Student: The target is the DUF4279 domain-containing protein from *Paraburkholderia youngii*, and the binder is a nanobody, with each chain numbered straight through from its first residue.
Target sequence: MNVHQLAHASFSIAGDDLDPDVWTRYFGVSPDTAIVKGKRFLTPSGRLSSVPGRTGVWGVRSKAAVHSDSLEPHLRYLIDRLNLPRDDLRQLLADKGAQMRFFCYWDNERGDRVPDVPDDIRTMMEAMGGTVEIDEYR
Starting nanobody sequence: EVQLVESGGGLVQAGGSLRLFCAASGFTFGDANMAWLRQAPGKRREWVALIMPGDITDYADSVKDRFTISRDNAKNTVSLQMNSLKPEDTAIYFCAREVDYDFGLWGQGTQVTVSS

A model of the two together, with the target as the first chain:
């Protein structure tokens, strides 16, 4: 069992007018992150944020459920949990003025690891108007 | 470790200008969302400017068109140009990094005081 995770990911929908309850109902999944613009929110540590949210956010994380140092298992978990892709999602994002992304933690202290985002996942996200973003630590 | 060190604060007359600087280390700077926050006495900390990869920027309504955030990826610095300063801009200004929509880390801050 891997004690030190070198990879994990989150999925998020963000927008200034975002109501997290709308997205909870749409996905049928309780979020790990729920921010209303201008309001303080609970951080992952359980503490109240020191700065009010700059935008609204609905998000789900893979870290607690998936134990892997590669990104693919984390991303496949999120895709399965959220039942992606969805035919109506691109239009719903546009109607709500919202942006969608995978945000990928990538620990690469030695500089010899390449983030393993599968091409089909990149293509799926692009088709729905979303992005895949890597947050790399050395 | 992540470190953010602000500088450039001071006393300035209303209508004046000031430029703040932030030196950053401990992460891949060019991929980061960087921000300026501020906190006036007796008020909550608020974000005022954000810069994202590709130099995409955003501003709080109260500073829009007066403040400009920029970055220098060669020097790992973030700057805030503050023009047309008002007494209500008086605050401690903090350089911060946004990670997954949270401003969880900021420096010690630099004081900006705008006199009438």
């Amino acid at each position: 069992m891997n004690v030190h995770q070198l990879a994990h990911a989150s999925f998020s929908i963000a927008g200034d007018d975002l109501d997290p309850d709308v997205w909870t109902r749409y996905f049928g999944v309780s979020p790990d992150t729920a921010i209303v613009k201008g309001k303080r929110f609970l951080t992952p540590s359980g503490r109240l944020s020191s700065v009010p949210g700059r935008t609204g956010v609905w998000g789900v994380r893979s870290k607690a459920a998936v134990h892997s140092d590669s990104l693919e298992p984390h991303l496949r978990y999120l895709i399965d949990r959220l039942n992606l892709p969805r035919d109506d999602l691109r239009q719903l994002l546009a109607d709500k003025g919202a942006q969608m992304r995978f945000f990928c933690y990538w620990d690469n202290e030695r500089g010899d690891r390449v983030p393993d985002v599968p091409d089909d996942i990149r293509t799926m996200m692009e088709a729905m108007g979303g992005t895949v973003e890597i947050d790399e630590y050395r | 470790e992540v470190q953010l060190v602000e500088s450039g604060g001071g006393l300035v007359q209303a209508g004046g200008s000031l430029r703040l600087f932030c030196a950053a280390s401990g992460f891949t700077f060019g991929d980061a969302n960087m921000a300026w926050l501020r906190q006036a006495p007796g008020k909550r900390r608020e974000w005022v400017a954000l810069i994202m990869p590709g130099d995409i920027t955003d501003y709080a309504d109260s500073v829009k068109d007066r403040f400009t955030i920029s970055r220098d990826n060669a020097k790992n610095t973030v700057s805030l140009q503050m023009n047309s300063l008002k007494p209500e801009d008086t605050a401690i200004y903090f350089c911060a990094r946004e990670v997954d929509y949270d401003f969880g880390l900021w420096g010690q801050g630099t004081q900006v005081t705008v006199s009438s």
Every structure here is a computer model, and every effect on binding is a prediction scored from such models, not a laboratory measurement.

Student: The first variant changes aspartate 102 to glycine. Asp102 sits in the binder's CDR3 and lies against the target's Phe41. True or false: relative to the parent, this substitution would favor binding to the target.

Tutor: False; it is predicted to disfavor binding, and by a wide margin. The model no longer settles on a dependable way for the two proteins to dock. A likely reason is that glycine has no side chain to rest against Phe41 and makes the loop more flexible. The starting design remains the parent.

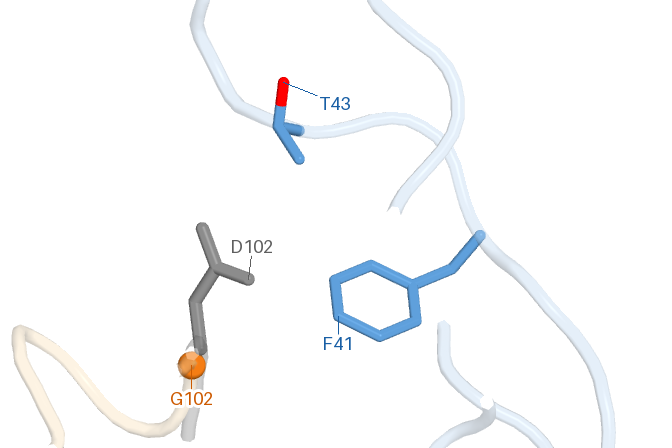
Aspartate 102 to glycine, laid onto the parent's pose, with the old side chain in gray, the new residue in orange and target residues Phe41 and Thr43 in blue. Each close-up shows one of several predicted models, with close polar atoms joined by dashes; only those that persist from model to model count as bonds in the text.

Student: Next is phenylalanine 103 to arginine, also in CDR3. The parent's Phe103 nestles against the target's Val51 and Arg54. Would this variant be a stronger or a weaker candidate for binding the target?

Tutor: Weaker, by a large predicted margin. Again the model finds no docking arrangement it can trust. The substitution trades a greasy ring for a positive charge beside Arg54, which is positive too, so repulsion and lost hydrophobic contact probably both count. The parent is unchanged.

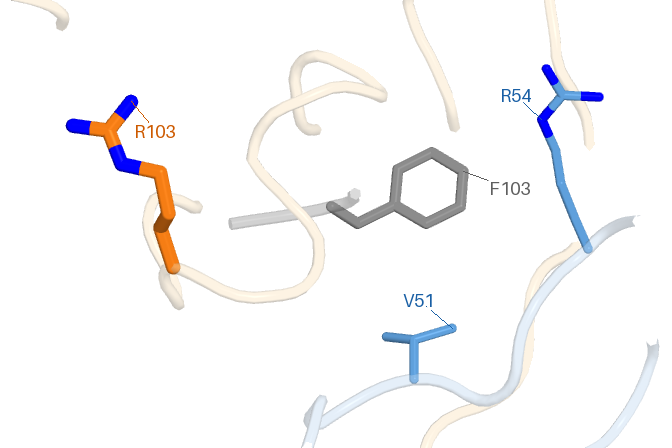
Phenylalanine 103 to arginine, laid onto the parent's pose, with target residues Val51 and Arg54.

Student: Now glutamate 98 to arginine. In the parent, Glu98 of CDR3 lies along the target's Arg54 and forms a salt bridge with it. Would swapping the parent for this variant improve our hit against the target?

Tutor: No, the prediction is a large setback, with no reliable pose. The likely cause is charge: a negative side chain that attracts Arg54 becomes a positive one that should repel it. The parent stays.

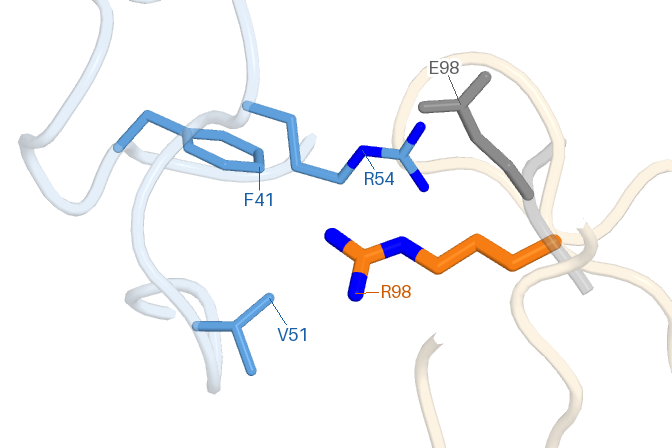
Glutamate 98 to arginine, with target residues Phe41, Val51 and Arg54.

Student: This variant carries two substitutions, threonine 28 to serine and phenylalanine 103 to glutamine. In the parent, the side chain of Thr28, in CDR1, hydrogen-bonds to the backbone of the target's Glu136, while Phe103 covers Val51 and Arg54. Could the pair cost the binder some of its grip on the target?

Tutor: Yes, the grip is predicted to loosen greatly, and the docking becomes uncertain. Serine keeps a hydroxyl, whereas glutamine replaces an aromatic ring with a polar chain, so the change at 103 looks the more disruptive. That is only an inference, because the two were changed together. The parent does not change.

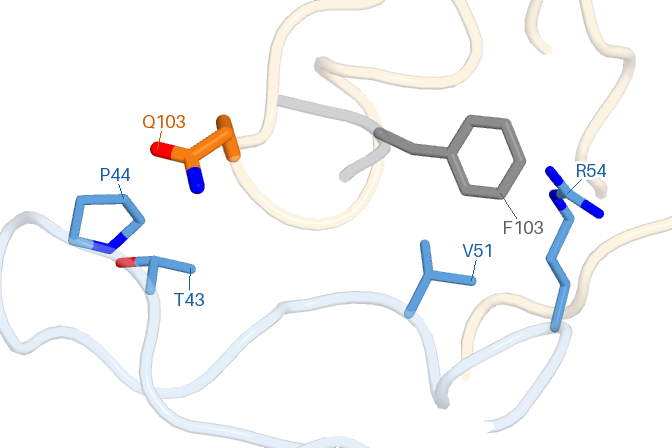
Phenylalanine 103 to glutamine, laid onto the parent's pose, with target residues Thr43, Pro44, Val51 and Arg54.

Student: Methionine 52 to arginine comes next. Met52 is in CDR2 and has no lasting contact with the target in the parent. True or false: this substitution would favor binding.

Tutor: True; binding is predicted to improve. Arg52 comes only into light contact with the target's Glu133. Opposite charges could attract there, but so slight a contact may not explain the whole gain. This variant becomes the parent, so Arg52 is carried forward.

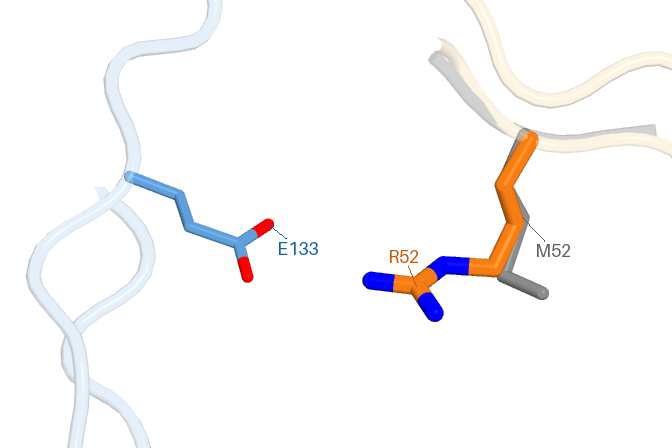
Methionine 52 to arginine, with target residue Glu133.

Student: With Arg52 in place, the next variant returns to position 98: glutamate 98 to glutamine. Glu98 still has its salt bridge with the target's Arg54. Would this be a stronger or a weaker candidate?

Tutor: Weaker, and the predicted drop is large, with no dependable pose. Glutamine is almost the same size as glutamate but uncharged. That points to the negative charge facing Arg54, rather than bulk alone, as what matters. The parent keeps Glu98.

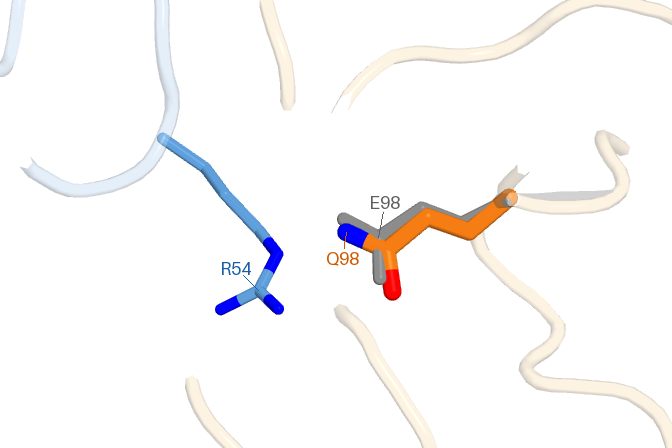
Glutamate 98 to glutamine, laid onto the parent's pose, with target residue Arg54.

Student: Here are two CDR3 substitutions at once, glutamate 98 to aspartate and tyrosine 101 to valine. Glu98 pairs with Arg54, and Tyr101 has the widest reach in the parent, touching the target's Ala14, Arg54, Thr55, Val57 and Arg101. Would swapping the parent for this variant improve our hit?

Tutor: No, a large setback is predicted, and the model loses confidence in the docking. Aspartate keeps the charge on a shorter side chain, while valine gives up the ring and much of the bulk. Either loss could matter, and this pair cannot tell us which does. The parent holds.

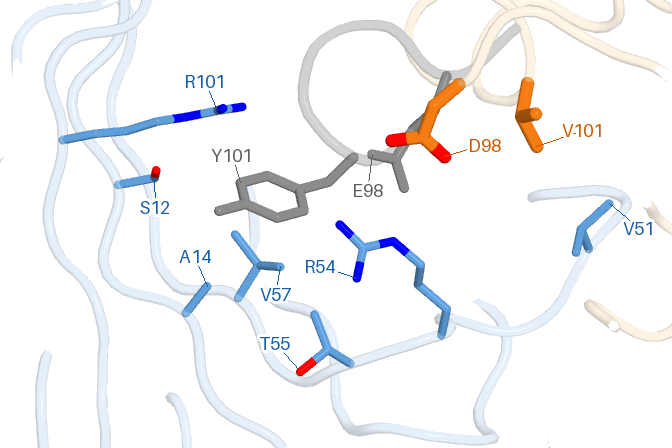
Glutamate 98 to aspartate and tyrosine 101 to valine, laid onto the parent's pose, with target residues including Arg54, Thr55, Val57 and Arg101.

Student: Now position 101 alone, tyrosine 101 to histidine, starting from that same broad set of contacts. Could it cost the binder some of its grip on the target?

Tutor: Yes, the grip is predicted to loosen, though less drastically than in the failures so far. A pose survives: His101 hydrogen-bonds to the target's Ser12 and Arg101 and still packs against Val57. But it gives up the contacts with Ala14, Arg54 and Thr55, and the binder's Glu98 no longer packs along Arg54. The smaller ring probably covers too little surface for the new hydrogen bonds to make up for it. Tyr101 stays.

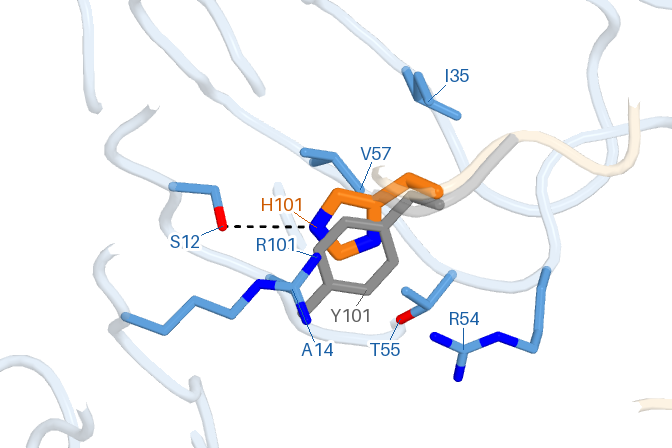
Tyrosine 101 to histidine, with target residues including Ser12, Val57 and Arg101.

Student: Another pair: tyrosine 101 to isoleucine and phenylalanine 103 to tryptophan. Tyr101 makes its broad contacts, and Phe103 sits on Val51 and Arg54. True or false: relative to the parent, this pair would favor binding.

Tutor: False; it is predicted to disfavor binding strongly, with no trustworthy pose. Isoleucine is greasy but has no ring, and tryptophan is aromatic but bulkier than phenylalanine. Lost aromatic contact at 101 and crowding at 103 are both possible, and the pair leaves them tangled. The parent remains.

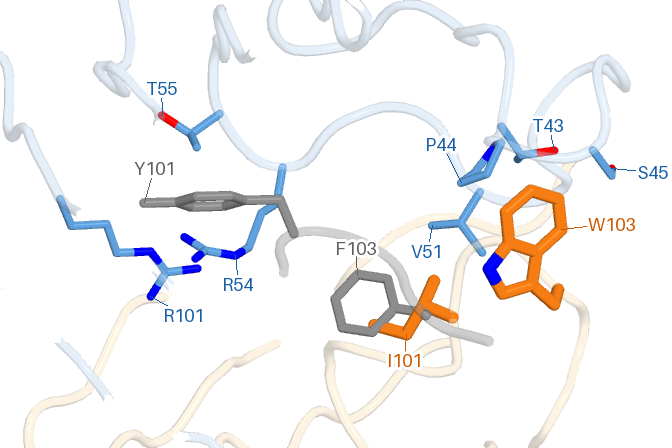
Tyrosine 101 to isoleucine and phenylalanine 103 to tryptophan, laid onto the parent's pose, with target residues including Val51, Arg54, Thr55 and Arg101.

Student: The next variant joins aspartate 100 to valine with tyrosine 101 to aspartate. In the parent, Asp100 hydrogen-bonds to the target's Ser10, forms a salt bridge with Arg101 and packs on Phe103 of the target. Tyr101 is as before. Would this be a stronger or a weaker candidate?

Tutor: Weaker, by a large predicted margin, and the docking is no longer settled. Valine cannot form the salt bridge or the hydrogen bond, and an aspartate one position along lacks tyrosine's ring. It seems the negative charge cannot simply be moved over, though the share of each substitution is unknown. The parent stands.

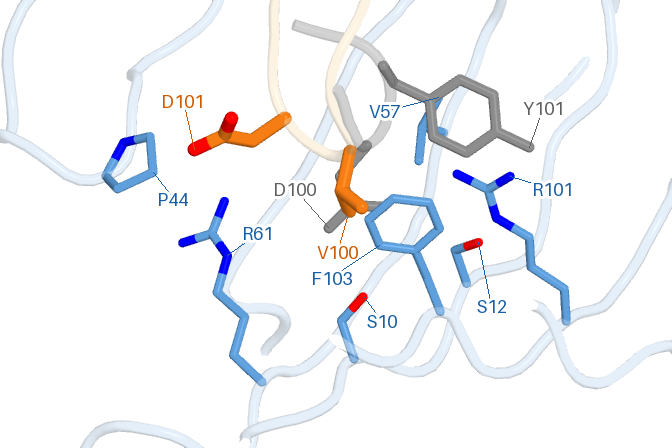
Aspartate 100 to valine and tyrosine 101 to aspartate, laid onto the parent's pose, with target residues including Ser10, Arg61, Arg101 and Phe103.

Student: Moving to CDR2, leucine 50 to lysine. The parent's Leu50 packs against the target's Arg54. Would swapping in this variant improve our hit?

Tutor: No, the prediction is a large setback without a reliable pose. Lysine brings a positive charge toward the positive Arg54, so repulsion is the likely reason. Leu50 is kept.

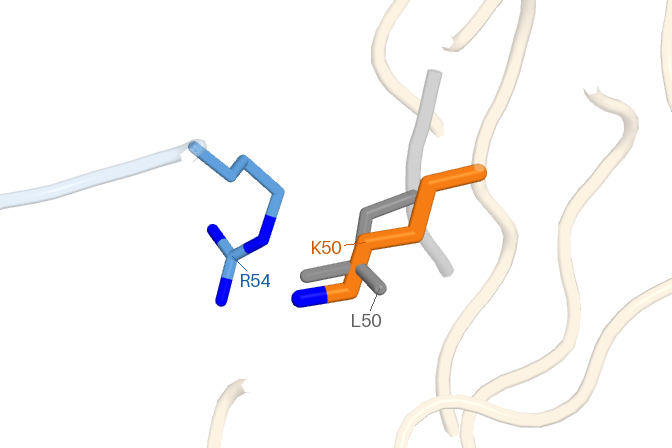
Leucine 50 to lysine, with target residue Arg54.

Student: Two CDR1 substitutions now: threonine 28 to isoleucine and asparagine 33 to tyrosine. In the current parent, Thr28 only grazes the target's Glu136, and Asn33 has no stable contact. Could this pair cost the binder some of its grip?

Tutor: No, the grip is predicted to tighten. Ile28 now packs against Glu136 and Arg138, while Tyr33 hydrogen-bonds to Arg101 and Glu133 and packs on Glu133 as well. Larger side chains probably let CDR1 take a fuller part in the interface, but the pair does not show how much each contributes. Both are carried forward, so the parent now has Ile28, Tyr33 and Arg52.

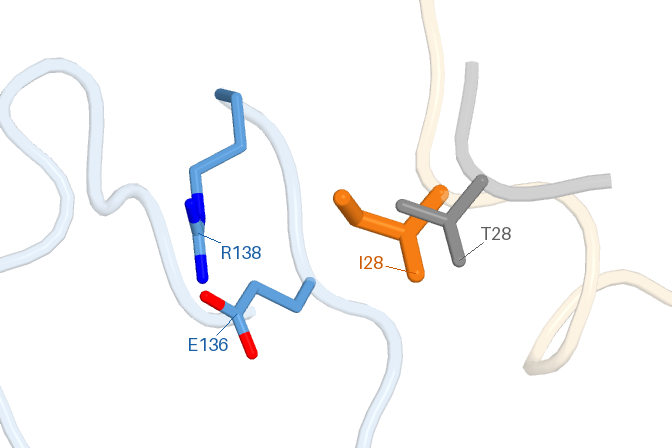
Threonine 28 to isoleucine, with target residues Glu136 and Arg138.

Student: From this new parent, leucine 50 to proline. Leu50 still packs on Arg54. True or false: this would favor binding.

Tutor: False; it is predicted to disfavor binding, by a clear but not extreme margin. Pro50 has no stable contact with the target, and the binder's Tyr33 loses its hydrogen bonds to Arg101 and Glu133. There are gains elsewhere: Tyr33 packs on Arg54, and the backbones of the binder's Gly26 and Arg45 hydrogen-bond to the target's Arg138 and Arg40. They do not seem to compensate. Proline is smaller and more rigid than leucine, which may explain the lost packing. Leu50 stays.

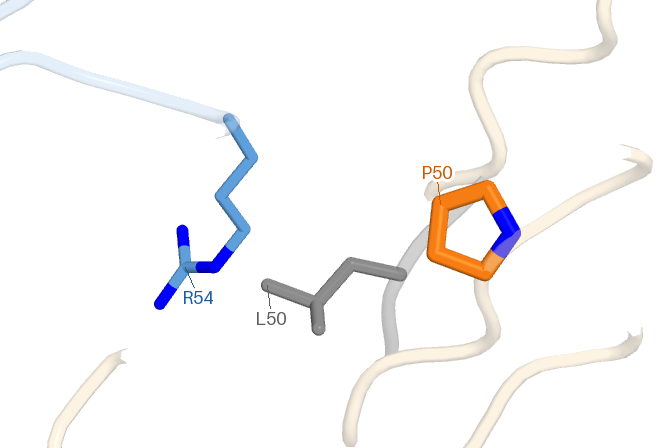
Leucine 50 to proline, with target residue Arg54.

Student: Back to CDR3 with glutamate 98 to tyrosine and tyrosine 101 to valine. Glu98 has its salt bridge with Arg54, and Tyr101 its wide contacts. Would this variant be a stronger or a weaker candidate?

Tutor: Weaker, with a large predicted loss and no dependable pose. The pair removes the charge at 98 and the ring at 101, and an aromatic side chain at 98 does not appear to make up for that. The two effects cannot be separated here. The parent is unchanged.

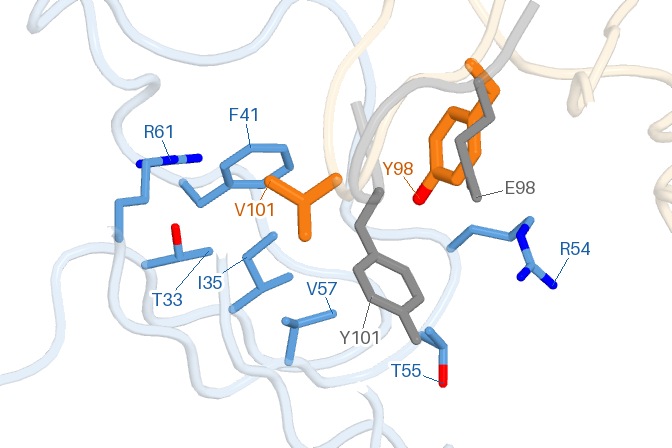
Glutamate 98 to tyrosine and tyrosine 101 to valine, with target residues including Phe41, Arg54, Thr55 and Val57.

Student: Tyrosine 101 to isoleucine now appears on its own, replacing the residue that touches Ala14, Arg54, Thr55, Val57 and Arg101. Would swapping the parent for this variant improve our hit?

Tutor: No, it is predicted to be a large setback, again with no settled docking. Since nothing else changes, this loss belongs to position 101. Isoleucine is hydrophobic, so greasiness alone seems insufficient; the broad aromatic ring is probably what is missed. Tyr101 remains.

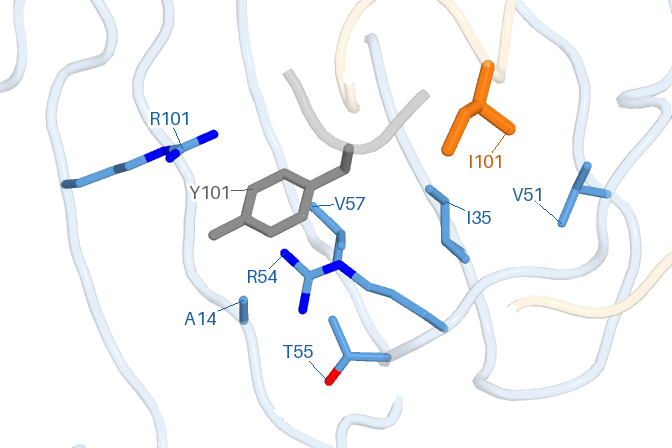
Tyrosine 101 to isoleucine, laid onto the parent's pose, with target residues including Ala14, Arg54, Thr55, Val57 and Arg101.

Student: Then tyrosine 33 to phenylalanine. The parent's Tyr33 hydrogen-bonds to the target's Arg101 and Glu133 and packs on Glu133. Could this cost the binder some of its grip?

Tutor: Yes, the grip is predicted to loosen plainly. Phe33 still packs on Glu133, but both hydrogen bonds are gone. The two side chains differ only by a hydroxyl, so that group is the likely source of the difference. Tyr33 is kept.

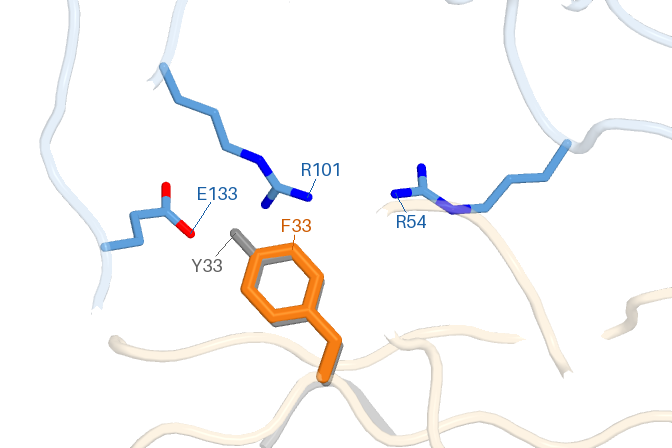
Tyrosine 33 to phenylalanine, with target residues Arg54, Arg101 and Glu133.

Student: Which design finishes as the best?

Tutor: The parent from that last comparison, which is the starting nanobody with Ile28, Tyr33 and Arg52. It is predicted to be a far better binder than the start, and its modelled interface is confident.
Final nanobody sequence: EVQLVESGGGLVQAGGSLRLFCAASGFIFGDAYMAWLRQAPGKRREWVALIRPGDITDYADSVKDRFTISRDNAKNTVSLQMNSLKPEDTAIYFCAREVDYDFGLWGQGTQVTVSS

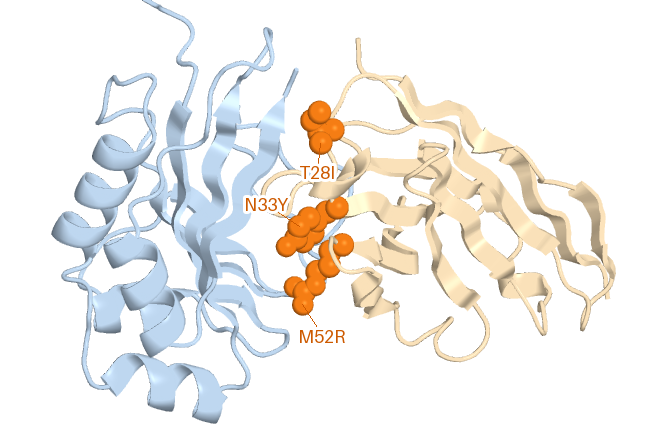
The whole final complex, with the target in pale blue, the binder in pale orange and the side chains that differ from the start as orange spheres.

Student: So what does this target want from a binder?

Tutor: The predictions favor leaving most of CDR3 alone. Position 98 wants glutamate, whose negative charge meets the target's Arg54: glutamine and arginine each fail there alone, while aspartate and tyrosine were tried only alongside a change at 101. Position 101 wants tyrosine's broad ring, since histidine is worse and isoleucine far worse. Position 103 favors phenylalanine; arginine fails alone, and glutamine and tryptophan fail only in pairs, so they are less certain. Asp102 should not become glycine. Asp100 looks valuable for its contacts with Ser10 and Arg101, but it was never changed by itself.

In CDR2, position 50 wants a hydrophobic side chain that can pack on Arg54, as leucine does, and neither lysine nor proline serves. Arg52 is predicted to help, though its contact is too faint to explain why with confidence. In CDR1, tyrosine at 33 is favored, hydroxyl included, for reaching Arg101 and Glu133. Ile28 arrived together with Tyr33, so its own value is unproven.

Above all, avoid placing positive charge against Arg54: arginine at 98 or 103 and lysine at 50 are all predicted to do great harm. Offer that arginine a negative charge or a well-fitted hydrophobic surface, and direct hydrogen-bonding groups toward Arg101 and Glu133.